Minibinder variants against a bacterial ATP-dependent zinc protease

The target is a bacterial ATP-dependent zinc protease, or possibly one domain of it. The site is made largely of strands, with one aromatic patch and one mostly aliphatic patch, each bordered by an arginine.

Target sequence: MTDRKRRRRIIGWREWVALPDLGIRQIKAKVDTGARSSAIHASELERFEVDGKPWIRFQVFPQQTHDDAGTTASAPILDERLVRSSSGRASLRIVIATTVVINRRSHRIEVTLANRRLMGFRMLLGREAIRGRYLVDSSQSFLTHLNLTDSGTESEPGGSAKNLPDQQSH

Starting minibinder, 77 residues: MKKLSEASKRAIVAMHKGPKKAAEKLKNGESKESAEAEVEAMINEILKNAPPEEKEEFLKLYKKRVDISYEYFGDDQ

Here is the predicted structure of the unmutated complex.
Amino acid sequence: MTDRKRRRRIIGWREWVALPDLGIRQIKAKVDTGARSSAIHASELERFEVDGKPWIRFQVFPQQTHDDAGTTASAPILDERLVRSSSGRASLRIVIATTVVINRRSHRIEVTLANRRLMGFRMLLGREAIRGRYLVDSSQSFLTHLNLTDSGTESEPGGSAKNLPDQQSH
Amino acid sequence: MKKLSEASKRAIVAMHKGPKKAAEKLKNGESKESAEAEVEAMINEILKNAPPEEKEEFLKLYKKRVDISYEYFGDDQ
Repeated sequence: MTDRKRRRRIIGWREWVALPDLGIRQIKAKVDTGARSSAIHASELERFEVDGKPWIRFQVFPQQTHDDAGTTASAPILDERLVRSSSGRASLRIVIATTVVINRRSHRIEVTLANRRLMGFRMLLGREAIRGRYLVDSSQSFLTHLNLTDSGTESEPGGSAKNLPDQQSH
Repeated sequence: MKKLSEASKRAIVAMHKGPKKAAEKLKNGESKESAEAEVEAMINEILKNAPPEEKEEFLKLYKKRVDISYEYFGDDQ
């Protein structure tokens, strides 16, 4: 029944996380246990090769505002995965591996690059990113606040309904 | 986004590997400043003939990644 090595930390259904290898100090992420893989909104995707290895360059928009100019990120392409939407439409998505920081802990995750503009959550944490590490409390938000700066710019950790313009429907 | 030169592609690879190299040097007793400077010097050499604005952009991105990584003690690289 209980296993001491299975004492997982609790996270909310949404959290602030960091993706240091993508230059993202803080991004709002929704836990999506209905999805195997994590996803991040990215645009301006450009494939390239170095020494025969495939890479992707792209823009990410961590600030969740319409005027976020974005930042440039790059990563080796790990895989290309066919993903079906709820409408039944399949699309090929580039997969990268990167490090995520949640609750002051880090681990590597796989993230698909999705070109989805104006979503309320530009990052989703799928089952692979949380299984074996976290339990999700659907009644809580932002339990693991990162607090990465002393400048007093502790940005809005609330993520209240007031800041959810995305409707979250398809 | 501008098309990537071969030098820029190599700079991207260097930036991707940099935090891991820096962490190894810190574990071997080198100072943080020394570990950071070596990767920055490598980027400067790779981009020595690149337009100044391109080199400046890469150095900004690298410094940002290093700063974030050190805030999390190397992110368990």

In the starting model, the binder's N-terminal loop and helix 1 cover target F48, V50, W55 and R57, while helix 3 lies across target A18, P20, G23, I24, R25 and V101. All structures and effects on binding here are computed, not measured. Each step changes the binder and is compared with the incumbent, the best design so far.

1. Y72->S replaces a helix 3 tyrosine that rests against target A18, V101 and L148. Predicted binding by this variant trails that of the incumbent by a wide margin, and the change is dropped. The variant cannot be placed on the target with confidence. Serine is probably too small and polar to cover the surface under the ring.

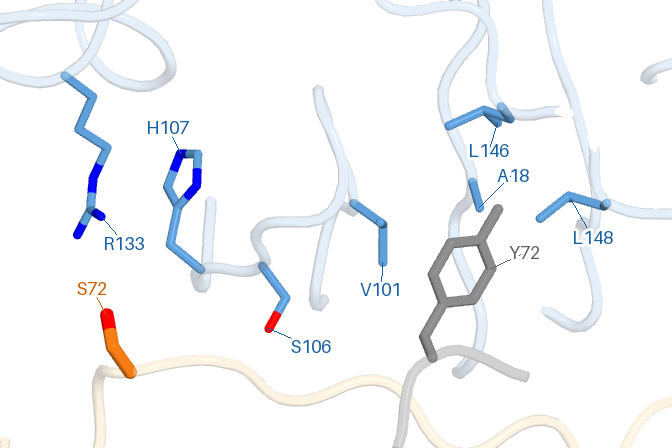
Y72->S is laid onto the earlier pose near target A18, V101 and L148, with the old side chain gray, the new one orange and target residues blue. Only one of the repeated predictions is pictured each time, with dashes for its possible hydrogen bonds; the discussion ignores those that don't recur across predictions.

2. M1->L and I68->T come together. M1, in the N-terminal loop, leans on target R57, and I68, in helix 3, sits against target P20, G23, I24 and R25. Here the pair sharply lowers predicted binding and is not kept. No reliable pose emerges. Losing hydrophobic bulk at 68 is a plausible cause, but this step cannot separate the two changes.

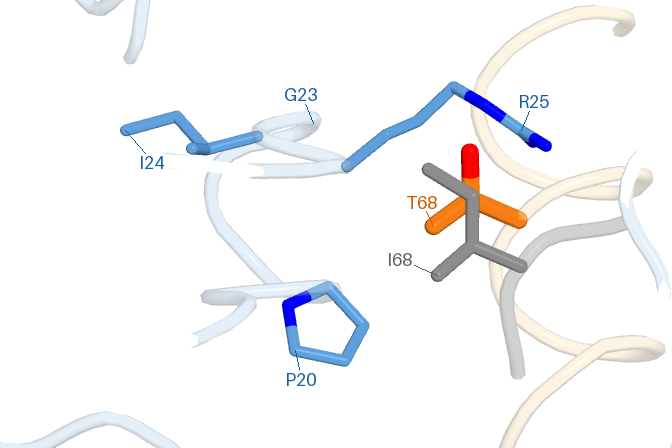
I68->T is shown with target P20, G23, I24 and R25.

3. K64->L replaces a helix 3 lysine that hydrogen-bonds to the backbone of target G23. The mutant looks like an improvement in the model and becomes the incumbent. Leucine only grazes target G23, R25 and T71, so new contacts do not explain the gain. Removing a positive charge near target R25 may help.

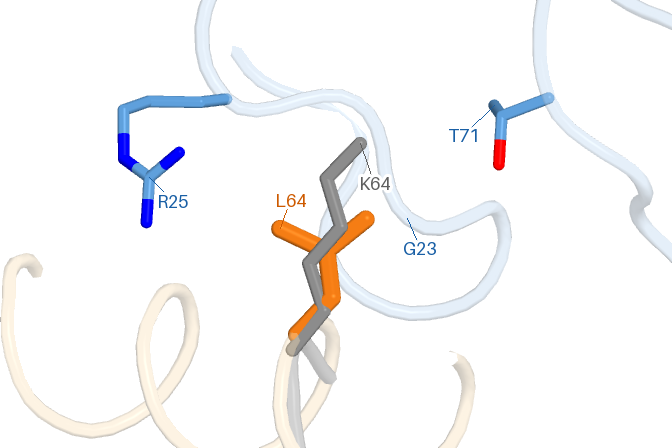
K64->L is shown with target G23, R25 and T71.

4. E71->K and D75->K reverse two charges. E71, in helix 3, forms a salt bridge with target R25, while D75, in the C-terminal loop, has no lasting contact. The predicted effect is to weaken binding, and the incumbent stays. K71 puts a positive charge beside target R25, and K75 finds no partner. Trading attraction for repulsion at 71 is the likely cost, though the changes are tested together.

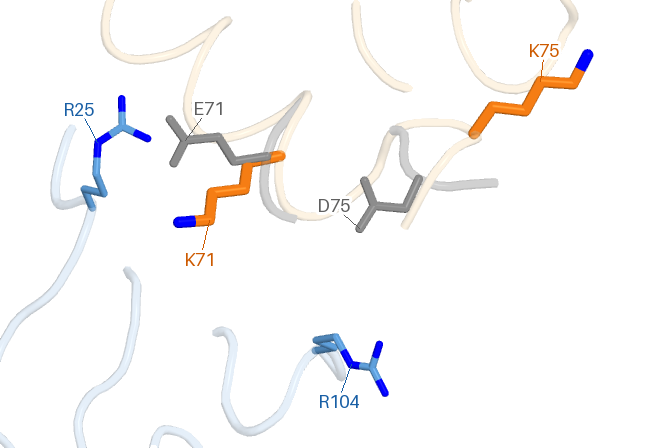
E71->K and D75->K are shown with target R25 and R104.

5. R65->A shortens a helix 3 arginine that brushes target P20 through G23 and T72 through S74. For predicted binding, the change is detrimental, so arginine stays. Alanine keeps only a light touch on target P20. Binder Y72 loses a hydrogen bond to the target R25 backbone and binder F73 leaves target V101, although binder R10 gains a salt bridge with target D51. The long side chain may help seat helix 3.

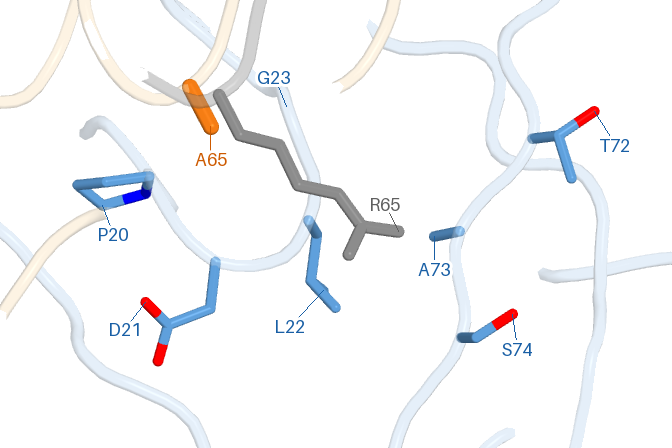
R65->A is shown with target P20 through G23 and T72 through S74.

6. M1->D and Y72->Q alter both ends of the interface. M1 lightly touches target E46 and R57, while Y72 covers target A18 and V101 and hydrogen-bonds to the R25 backbone. The binder bearing both is predicted to stick less well than the incumbent and is set aside. D1 makes no steady contact, and Q72 keeps the packing without the hydrogen bond. Glutamine may be only a partial substitute for the ring, but either change could be responsible.

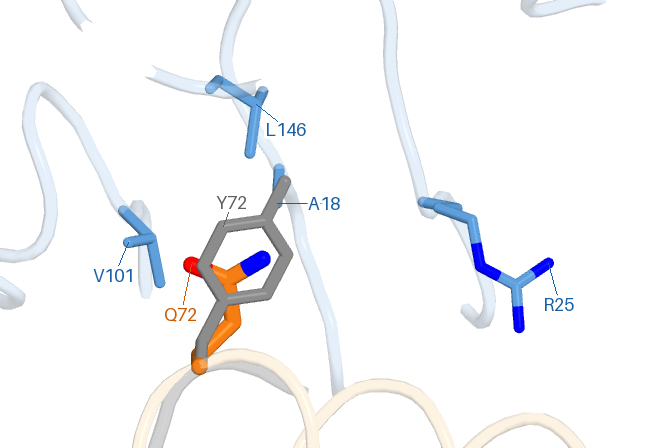
Y72->Q is shown with target A18, R25, V101 and L146.

7. L4->K replaces an N-terminal loop leucine lying against target F48 and R57. Computed binding falls far behind that of the incumbent, and the change is dropped. Lysine still reaches target R57 but no longer packs against F48. Lost hydrophobic contact and two neighboring positive charges probably both contribute.

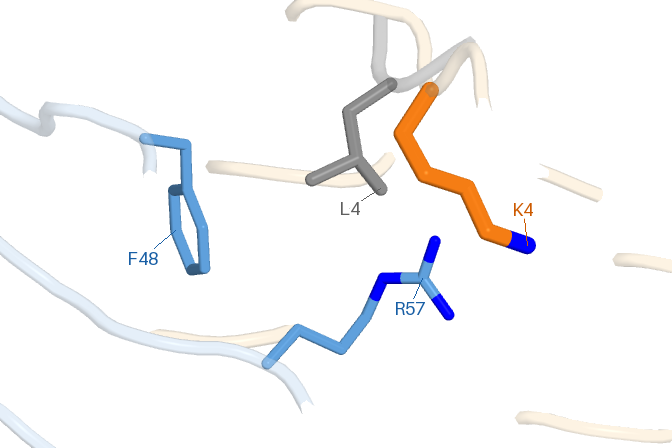
L4->K is shown with target F48 and R57.

8. D75->K, now alone, changes the loop aspartate that has no stable partner on the target. Here predicted binding holds steady, and the incumbent stays. K75 also makes no lasting contact, and the result points to E71->K as the cause of the loss in step 4. Binder Y72 loses its hydrogen bond to target R25, which suggests that this bond matters little by itself.

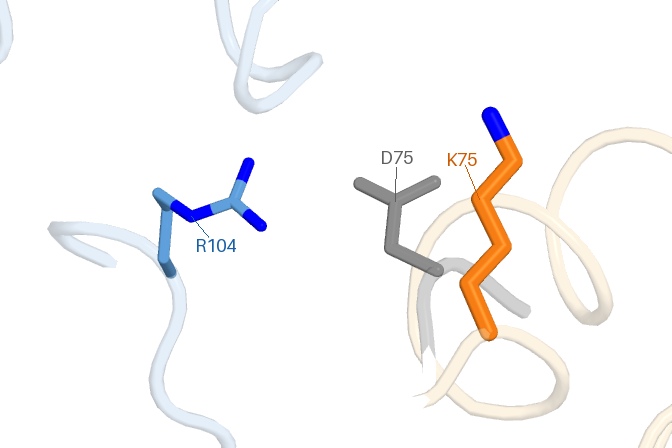
D75->K is shown with target R104.

9. I12->T makes a helix 1 residue smaller and more polar where it meets target F48 and W55. In the model this mutant looks like a wash, and it is not carried forward. Threonine touches the same two rings, and binder L4 gains a backbone hydrogen bond to target E46. Being branched like isoleucine, threonine may preserve enough of the fit.

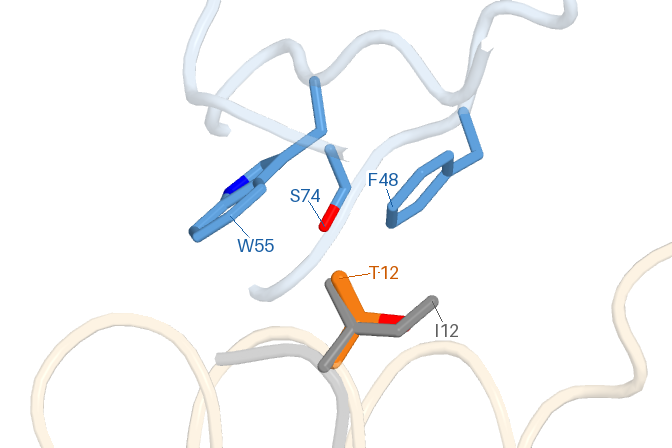
I12->T is shown with target F48, W55 and S74.

10. D75->I puts a hydrophobic side chain in place of the unpartnered loop aspartate. Its predicted effect is to strengthen binding, and it joins K64->L in the incumbent. I75 lies against target R104, R105 and S106, and the backbones of binder D76 and target S106 form a hydrogen bond. These gains seem to outweigh the packing lost by binder I68 on target I24 and by binder F73 on target V101 and S106.

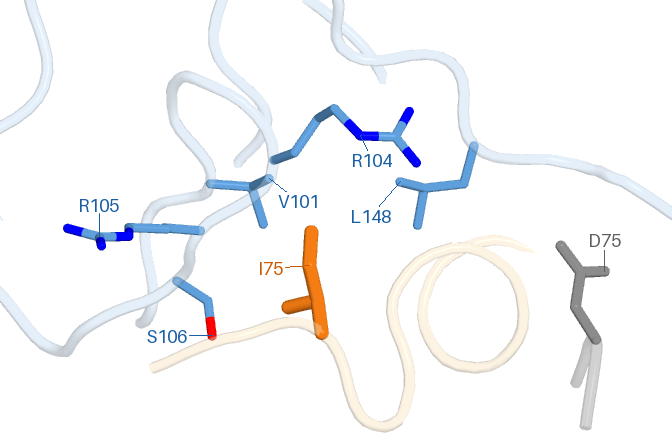
D75->I is shown near target R104, R105 and S106, with the old binder laid onto the new pose.

11. L61->T replaces a helix 3 leucine that just reaches target T71 and T72. For modelled binding the change is neutral, so leucine stays. Threonine has no steady contact, and binder L4 stops packing against target E46. Position 61 is probably too peripheral to contribute much.

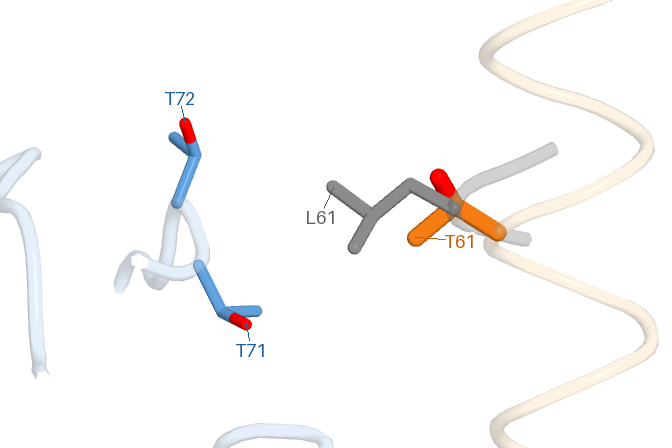
L61->T is shown with target T71 and T72.

12. L4->I and P19->Q come together. L4 rests on target E46, F48 and R57, while P19, in helix 1, has no lasting contact. The binder bearing both is predicted to stick better than the incumbent and replaces it. I4 keeps the same partners, and Q19 meets target D21. Binder K9, L64 and I68 gain packing on target V50, G23 and I24, respectively, while binder I75 leaves target R104 and R105 and binder M1 leaves target E44. Removing proline may relax the helix, or isoleucine may fit better, but neither change is tested alone.

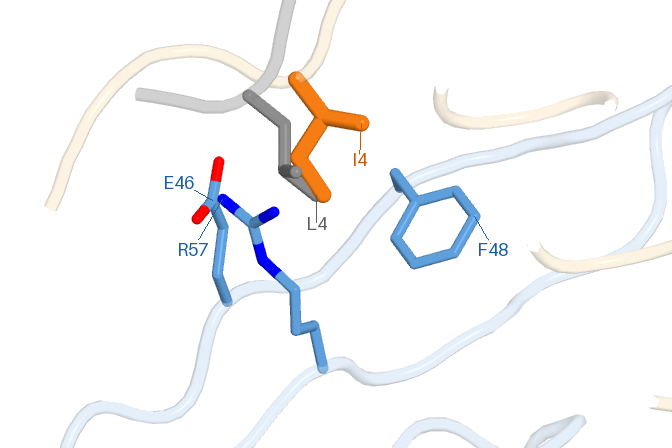
L4->I is shown with target E46, F48 and R57.

13. I68->K puts a charge on the helix 3 position nestled against target P20, G23, I24 and R25. Predicted binding trails that of the incumbent by a long way, and isoleucine stays. Lysine merely skims target G23 and R25, and binder K9, Q19 and L64 lose the contacts gained in step 12. A flexible cation probably suits this spot poorly, given the nonpolar surface and the adjacent arginine.

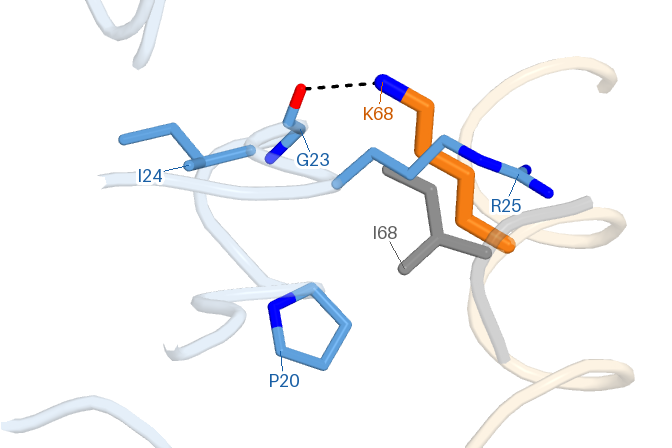
I68->K is shown with target P20, G23, I24 and R25.

14. D67->Y and E71->N remove two acids from helix 3. D67 grazes target R25, while E71 lies along it and forms the salt bridge. Here the pair greatly lowers computed binding and is dropped. Y67 hydrogen-bonds to the backbone of target T149, D150 and G152, and N71 only brushes target L148. Loss of the salt bridge would fit step 4, although the tyrosine may share the blame.

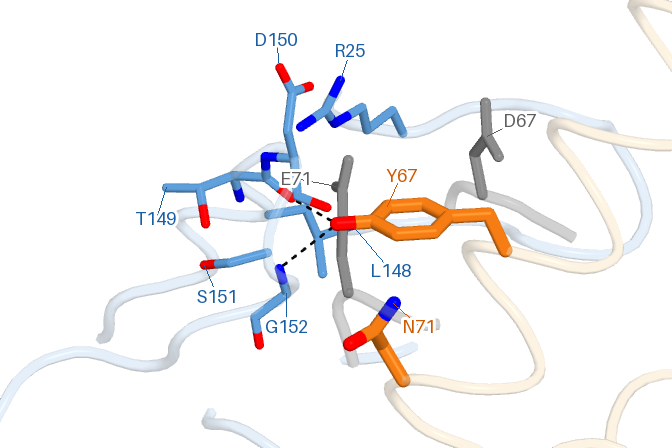
D67->Y and E71->N are shown with target R25 and L148 through G152.

15. E38->Q and I68->Y come together. E38, in helix 2, has no steady target contact, and I68 covers target P20, G23, I24 and R25. In the model the mutant looks like a large setback, and the incumbent stays. Q38 remains unengaged, while Y68 keeps all four partners and adds a hydrogen bond to the target R25 backbone. The contacts do not explain the loss. The ring may fit poorly, but its effect is not isolated.

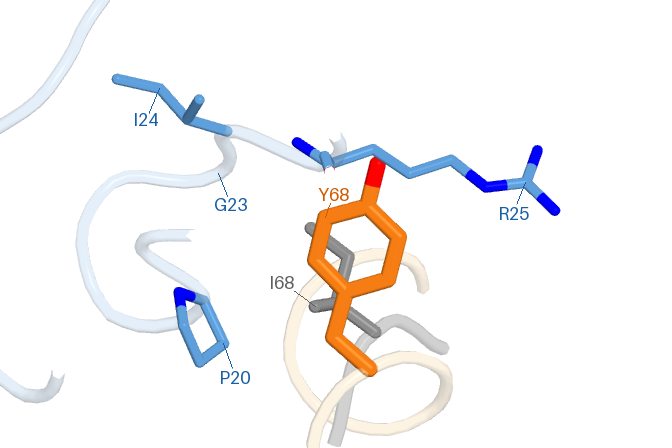
I68->Y is shown with target P20, G23, I24 and R25.

16. I68->W, alone, enlarges the same residue over target P20, G23, I24 and R25. The predicted effect is to weaken binding greatly, and the change is not kept. Tryptophan loses target P20, and binder K9, Q19 and L64 come away from target V50, D21 and G23, respectively. The bulky ring probably keeps the binder from seating closely.

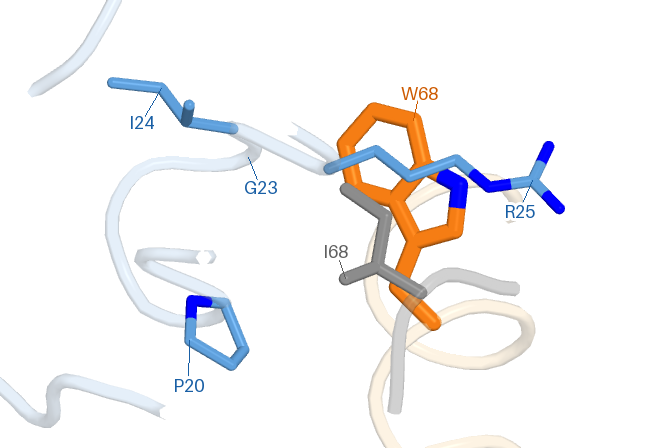
I68->W is shown with target P20, G23, I24 and R25.

The best design overall carries L4->I, P19->Q, K64->L and D75->I. It is predicted to bind far better than the start, and its interface is modelled with confidence.

Final sequence: MKKISEASKRAIVAMHKGQKKAAEKLKNGESKESAEAEVEAMINEILKNAPPEEKEEFLKLYKLRVDISYEYFGIDQ

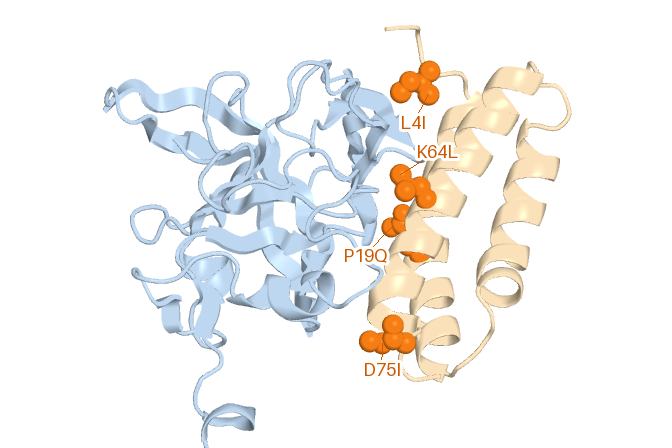
The final complex is shown with the target pale blue, the binder pale orange and the side chains that differ from the start as orange spheres.

The predictions favor a binder that covers both patches. Around target F48 and W55, they favor an aliphatic residue at binder position 4 and accept isoleucine or threonine at 12. Binder K9, V13 and H16 also sit here but are untested. On helix 3, they favor isoleucine at 68, glutamate at 71 facing target R25, tyrosine at 72, arginine at 65 and leucine over lysine at 64. Isoleucine is preferred to either charge at 75, although its contacts do not persist in the final model, and Q19 is supported only together with I4. The predictions argue against positive charge beside target R25 or R57, against shrinking binder 65 or 72, and against polar or aromatic replacements at binder 68.